# Side-chain changes in a minibinder against a Christensenella UPF0102 protein

The starting design was a 64-residue minibinder modelled against the Christensenella UPF0102 protein HMPREF3293_02274.

Target sequence: MTDAMRLGKAGENMVCRYVLQKGMKLLARNYRAGKGEVDLIALDGKTVVFIEVKTRSNMNFGTAAEAVGYRKQQILIQTAQRYIAEHRLYDSNIRFDVAEVYPKEGSRLNYIENAFGVN

Starting design: MEIREIEISFRLFLHLLGALAALADLDDPRDFVARYRDPEGRPVEHYLTRAQYELVRAARRRAR

Predicted complex (target, then binder):
């Protein structure tokens, strides 16, 4: 396991703890369908939340605050639709969140609800 | 003490997917984890209710 993979896993673990502390339930980690992947899927009340985790090694200016790009958003939306169909969650609202995490910086986390969507 | 995790094959997970969906109760705790590797060898985790976990456990036993 490379250092980058270890840091990424630590970051995902931080987000898992965060969502549980917020009262959400975890549904899946590293869900993959086709060419898409969703880092975390959680349930917030009746809303299914698809979470992209962005992990940084330090607090460098100008690198960690980038939004999820349009192409990545489209892939995530398609992947979410597959998850909803496979798990028969058609009656649930969905939401796409982004978690920016700094495992080496005192476990800092910046959680962004509704990071993107149709509007 | 109950084991909270179970490893299964990707094929077994796909076989059970409909039954797992039918047993899903969004109000129930999801204290169990099924782990499998996708066709590319990448790990995937699904958090399960107790009912879903017991289904997976029984099915894994029969497959072996």
């Amino acid at each position: 396991m490379t250092d980058a993979m270890r840091l990424g896993k630590a970051g995902e673990n931080m987000v898992c703890r965060y969502v549980l502390q917020k009262g959400m339930k975890l549904l899946a980690r590293n869900y993959r369908a086709g060419k898409g992947e969703v880092d975390l899927i959680a349930l917030d009340g009746k809303t299914v939340v698809f979470i992209e985790v962005k992990t940084r090694s330090n607090m460098n200016f100008g690198t960690a605050a980038e939004a999820v790009g349009y192409r990545k958003q489209q892939i995530l939306i398609q992947t979410a639709q597959r998850y909803i169909a496979e798990h028969r969650l058609y009656d649930s609202n969905i939401r796409f969140d982004v978690a920016e995490v700094y495992p080496k910086e005192g476990s800092r986390l910046n959680y962004i609800e509704n990071a993107f969507g149709v509007n | 003490m109950e084991i909270r995790e179970i490893e299964i094959s990707f094929r077994l997970f796909l076989h059970l997917l409909g039954a797992l969906a039918a047993l899903a109760d969004l109000d129930d705790p999801r204290d169990f984890v099924a782990r499998y590797r996708d066709p590319e060898g990448r790990p995937v985790e699904h958090y399960l209710t107790r009912a879903q976990y017991e289904l997976v456990r029984a099915a894994r036993r029969r497959a072996r």

The binder's third strand lay alongside a target strand, with backbone hydrogen bonds from binder E45 to target R29 and from binder Y47 to target L27. Its first helix rested against target E86, H87 and R88, while its loops reached target K25, L27, R32, L43 and L89. All structures and effects on binding described here were computed, not measured in a laboratory. Each new design was made from, and compared with, the best so far, called the working design.

## A to F at position 21

Binder A21, in the first helix, sat against target H87 and R88. Changing it to F was predicted to reduce affinity relative to the starting design. No reliable pose emerged, though a phenyl ring may have been too bulky for a site that accommodated a methyl group.

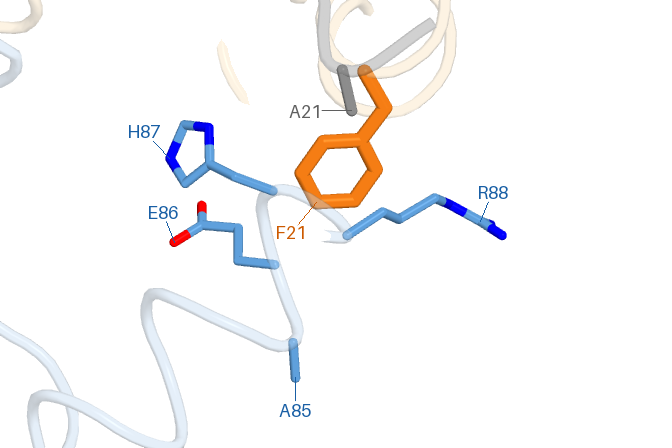
A to F at position 21 beside target E86, H87 and R88, with the old side chain gray, the new one orange and target residues blue. Dashes in these pictures mark polar contacts in a single prediction; some don't hold up in repeat predictions, and the text doesn't count them.

## D to V at position 28

Binder loop residue D28 only grazed target K25. Placing V there shifted predicted binding unfavorably. The binder's placement became uncertain, and so marginal an original contact did not explain the loss.

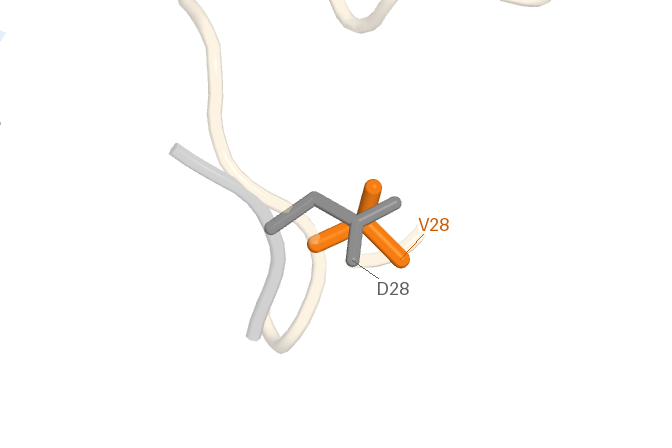
D to V at position 28, with no target residue near enough to draw.

## P to S at position 43 and V to Y at position 44

Binder P43 made a backbone hydrogen bond to target R32, and binder V44 leaned on target N30. With S and Y substituted, the binder was expected to bind less tightly. It had no dependable pose; either change could have disturbed the entry into the third strand.

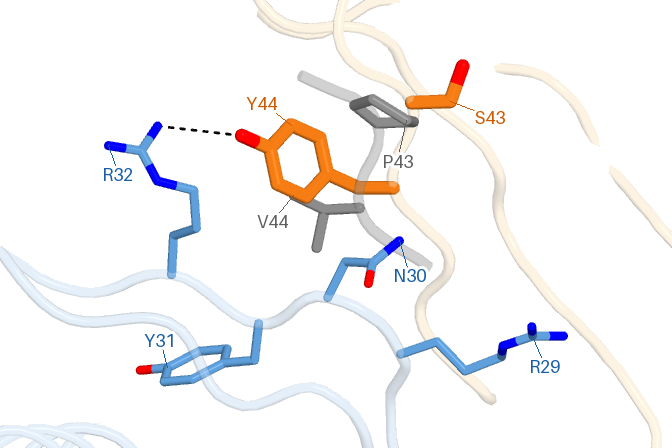
P to S at position 43 and V to Y at position 44, near target R29 through R32.

## L to I at position 26 and Y to F at position 47

Binder L26 nestled against target L43 and L89 and made a backbone hydrogen bond to target K25, while binder Y47 covered target L26 through R29. The prediction for I and F together was reduced binding. Without a trustworthy pose, neither the altered branching nor the missing hydroxyl could be singled out.

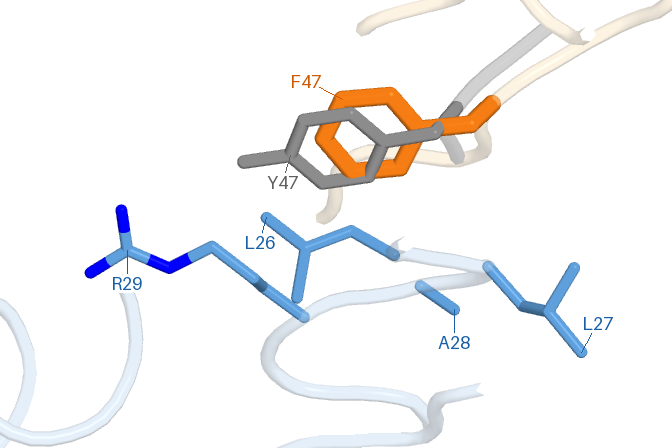
Y to F at position 47, beside target L26 through R29.

## F to Y at position 13

Binder F13, in the first helix, had no persistent target contact. After the change to Y, predicted binding improved greatly, and this became the working design. Y13 formed a hydrogen bond to target H87, while binder E45 lost its salt bridge to target R29. The added hydroxyl probably gave an otherwise idle ring a polar anchor on the target helix.

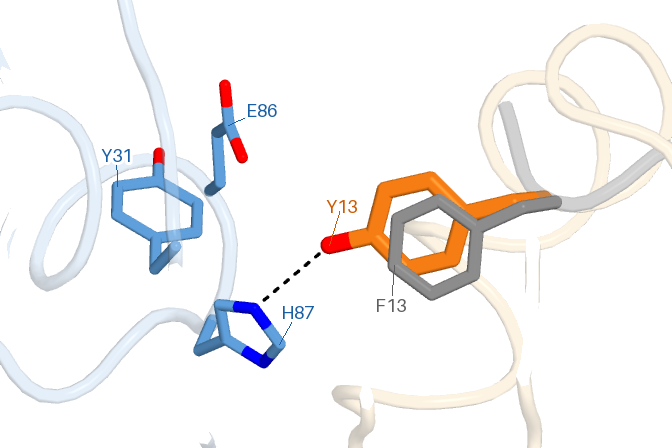
F to Y at position 13, with target Y31, E86 and H87.

## L to R at position 17 and Y to M at position 47

Binder L17 rested on target E86, and binder Y47 now lay over target L26, L27 and R29. Compared with the working design, R and M were predicted to reduce affinity sharply. The complex could not be modelled reliably. Although arginine might pair with a glutamate, any such benefit apparently failed to offset altered packing at one or both sites.

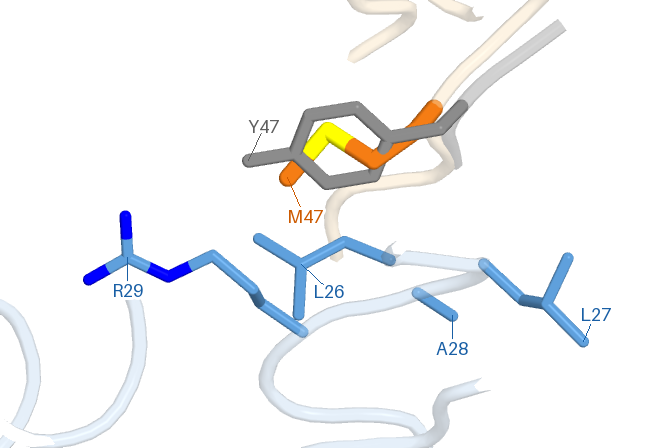
Y to M at position 47, beside target L26 through R29.

## V to G at position 44

Binder V44, in the third strand, contacted target N30. Placed in the working design, G shifted predicted binding very unfavorably. G44 merely brushed target R29, N30 and R32, and binder Y13 lost its hydrogen bond to target H87. Valine favors strand geometry, so flexible glycine probably loosened the strand as well as removing its packing.

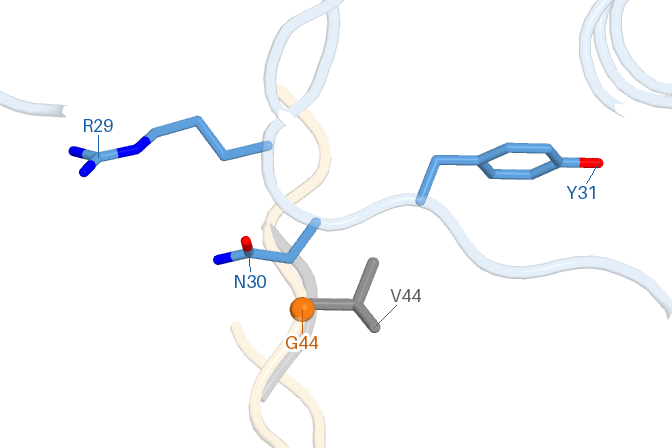
V to G at position 44, near target R29, N30 and Y31.

## P to R at position 43 and Y to M at position 47

In the working design, binder P43 lightly touched target N30, and binder Y47 lay across the target strand. With R and M, the binder was expected to bind far less tightly. Its pose was unresolved; losing proline's rigidity, the aromatic ring or both may have been responsible.

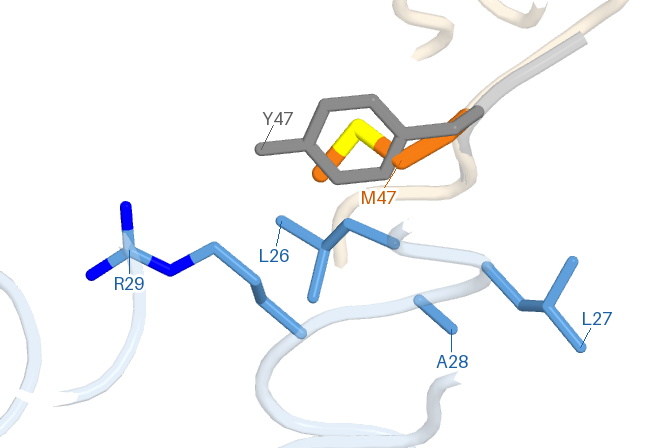
Y to M at position 47, with target L26 through R29.

## E to H at position 40 and Y to R at position 47

Binder loop residue E40 had no regular target partner, whereas binder Y47 met target L26, L27 and R29. The prediction for H and R was much weaker binding. No credible pose resulted. A positive charge at position 47 plausibly suited those leucines and arginine poorly, although its effect was not isolated.

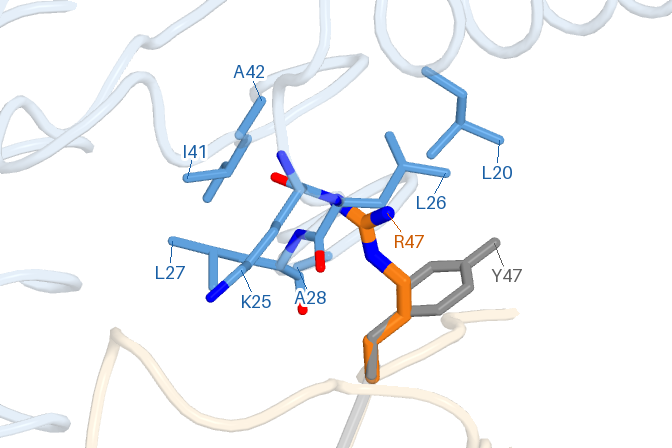
Y to R at position 47, overlaid on the earlier pose near target K25 through A28.

## Y to F at position 13 and R to Y at position 30

Binder Y13 was hydrogen-bonded to target H87, and binder loop residue R30 lay against target L27. After the changes to F and Y, predicted binding deteriorated markedly. The binder could not be placed with confidence. Removing the hydroxyl at position 13 undid the earlier change and probably contributed, leaving the effect of Y30 unclear.

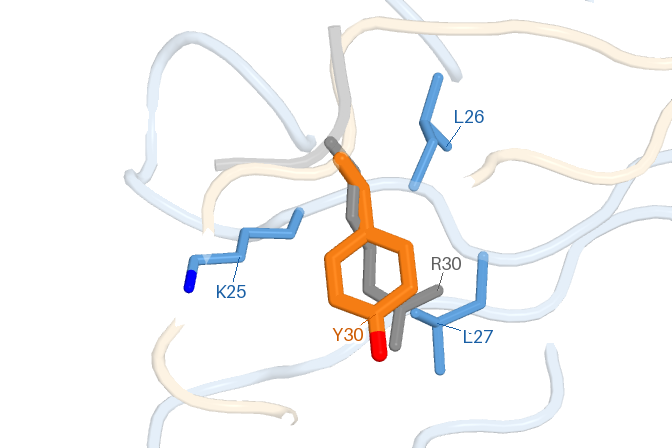
R to Y at position 30, near target K25, L26 and L27.

## L to P at position 26 and Y to L at position 47

Binder L26 contacted target K25, L43 and L89, while binder Y47 covered the target strand. Together, P and L were predicted to reduce affinity greatly. The new contacts were uncertain. Proline may have distorted the loop, and leucine may have been a poor substitute for a flat ring.

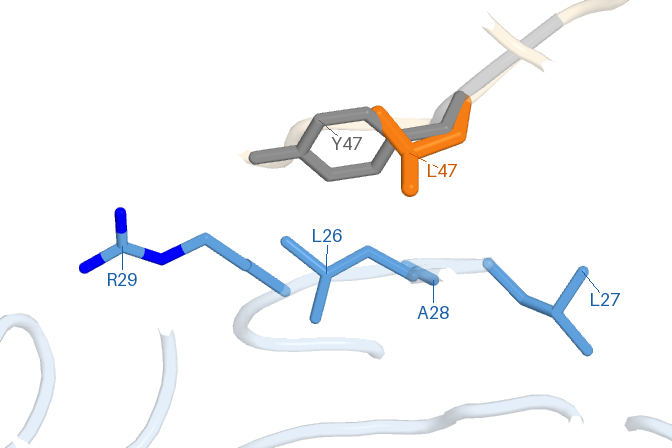
Y to L at position 47, overlaid on the earlier pose beside target L26 through R29.

## E to Q at position 40 and Y to Q at position 47

Binder E40 made no lasting contact, and binder Y47 rested on target L26, L27 and R29. Placing Q at both positions shifted modelled binding very unfavorably. No pose was convincing. A flexible polar amide probably replaced the ring's broad surface poorly, though losing the charge at position 40 could also have mattered.

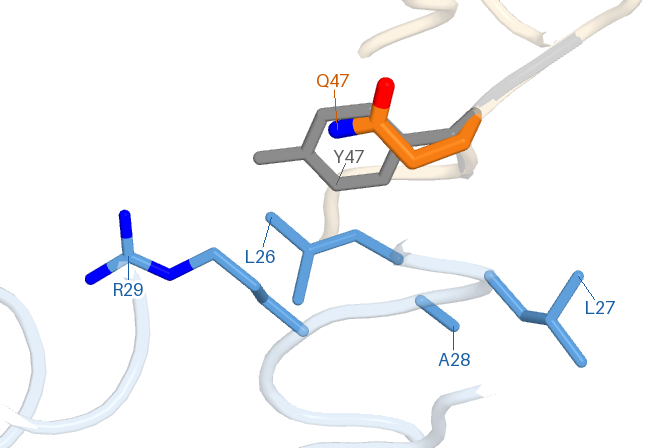
Y to Q at position 47, overlaid on the earlier pose beside target L26 through R29.

## R to G at position 30

Binder R30 pressed against target L27. With G alone substituted, the binder was expected to bind much less tightly. Its placement was indeterminate. Arginine's long aliphatic stem can cover a leucine, and glycine likely removed that cover while making the loop more mobile.

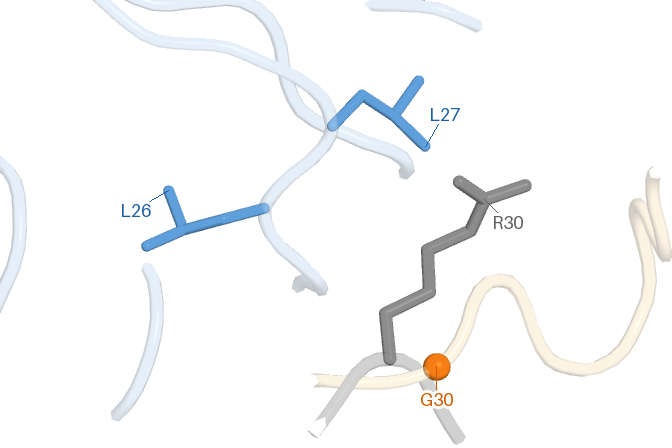
R to G at position 30, near target L26 and L27.

## L to P at position 26 and R to P at position 30

Binder L26 touched target L43 and L89 and held target K25 through a backbone hydrogen bond; binder R30 met target L27. The prediction for the paired prolines was greatly reduced binding. No reliable arrangement was found. Proline restricts the backbone and lacks an amide hydrogen, so either change could have reshaped this loop.

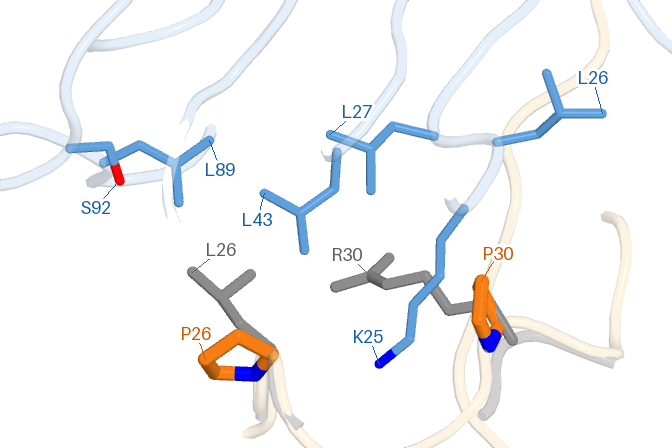
L to P at position 26 and R to P at position 30, overlaid on the earlier pose near target K25, L27, L43 and L89.

## E to R at position 45

Binder E45 lay against target R29, their backbones joined by a hydrogen bond. After the change to R, computed binding deteriorated severely. The pose was left in doubt, but repulsion between facing arginines was a likely cause.

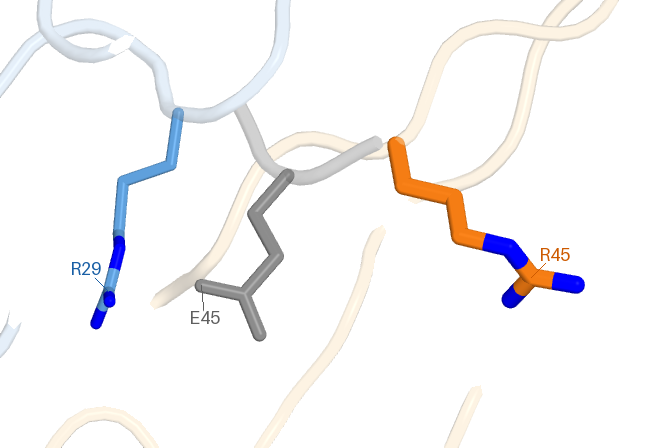
E to R at position 45, beside target R29.

## R to I at position 42

Binder loop residue R42 leaned on target R32, bringing like charges together. Compared with the working design, I was predicted to reduce affinity. I42 still contacted target R32, and binder P43 gained a backbone hydrogen bond to target N30. These contacts did not explain the decline, which came despite removal of an apparent repulsion.

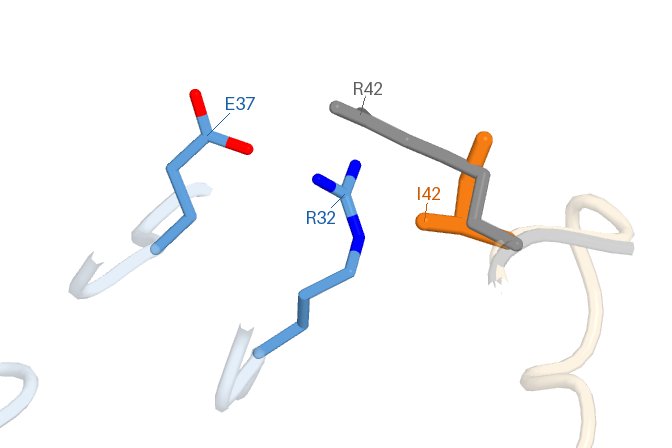
R to I at position 42, near target R32 and E37.

## Y to F at positions 47 and 53

Binder Y47 covered target L26, L27 and R29, while binder Y53, in the second helix, had no consistent target contact. Placing F at both positions shifted predicted binding favorably, and both changes joined Y13 in the working design. F47 kept those contacts, including the backbone hydrogen bond, and also reached target A28; F53 remained unengaged. Binder E45 exchanged packing against target R29 for a salt bridge. The ring at position 47 thus appeared sufficient without its hydroxyl, although neither change could be credited alone.

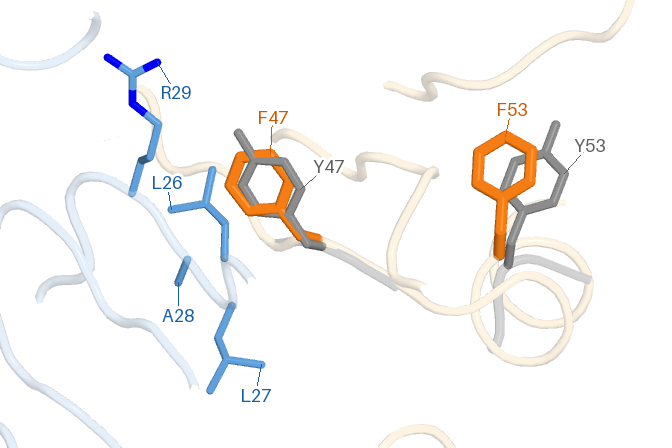
Y to F at positions 47 and 53, with target L26 through R29.

## D to E at position 28 and D to W at position 38

Binder D28 skimmed target K25, and binder loop residue D38 formed a salt bridge with target R32. With E and W, the binder was expected to bind more tightly, and both changes were kept. E28 still only grazed target K25, whereas W38 lay against target R32. Binder R42 left target R32 for a salt bridge with target E12, though it also approached the like charge of target R29. Binder P43 gained a backbone hydrogen bond to target N30, and binder E45 lost its salt bridge. An indole ring can pack well against arginine, which may have helped the loop rearrange, but the two changes were not separated.

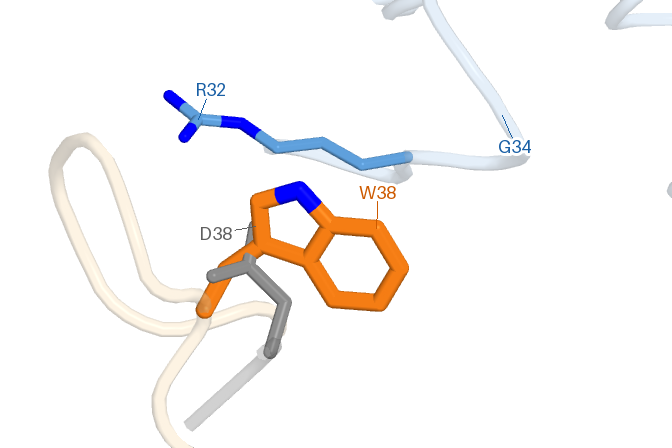
D to W at position 38, near target R32 and G34.

## The resulting design and what the predictions favored

The best design overall carried Y13, E28, W38, F47 and F53. Its interface was modelled with confidence, and its predicted binding was far better than that of the start.

Final design: MEIREIEISFRLYLHLLGALAALADLDEPRDFVARYRWPEGRPVEHFLTRAQFELVRAARRRAR

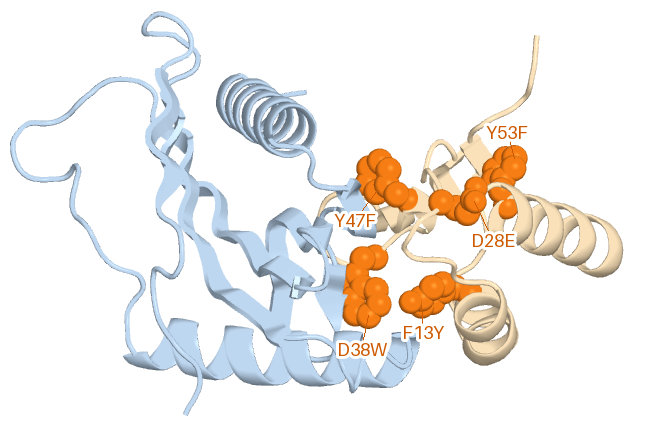
The whole final complex, with the target pale blue, the binder pale orange and side chains differing from the start as orange spheres.

The predictions favored a binder strand paired with target L27 and R29, carrying a strand-forming valine at position 44, glutamate rather than arginine at 45, and an aromatic ring at 47. Every design with a nonaromatic residue at 47 fared much worse, although each carried a second change. F47 appeared in both a gain and a loss, which cast suspicion on its partner in the loss, binder I26, though the backgrounds differed.

On the first helix, the clearest preference was for tyrosine at position 13, which in the final complex hydrogen-bonded to target E86 and H87. Binder L17 was retained, and small alanine was preferred to phenylalanine at 21.

In the loops, the favored binder kept L26 against target L43 and L89, a long R30 over target L27, and arginine rather than isoleucine at 42. Binder W38 against target R32 was favored in combination with binder E28. The predictions argued against glycine at binder positions 30 and 44, a positive charge at 45 and, on the evidence of paired changes only, proline at 26 or 30.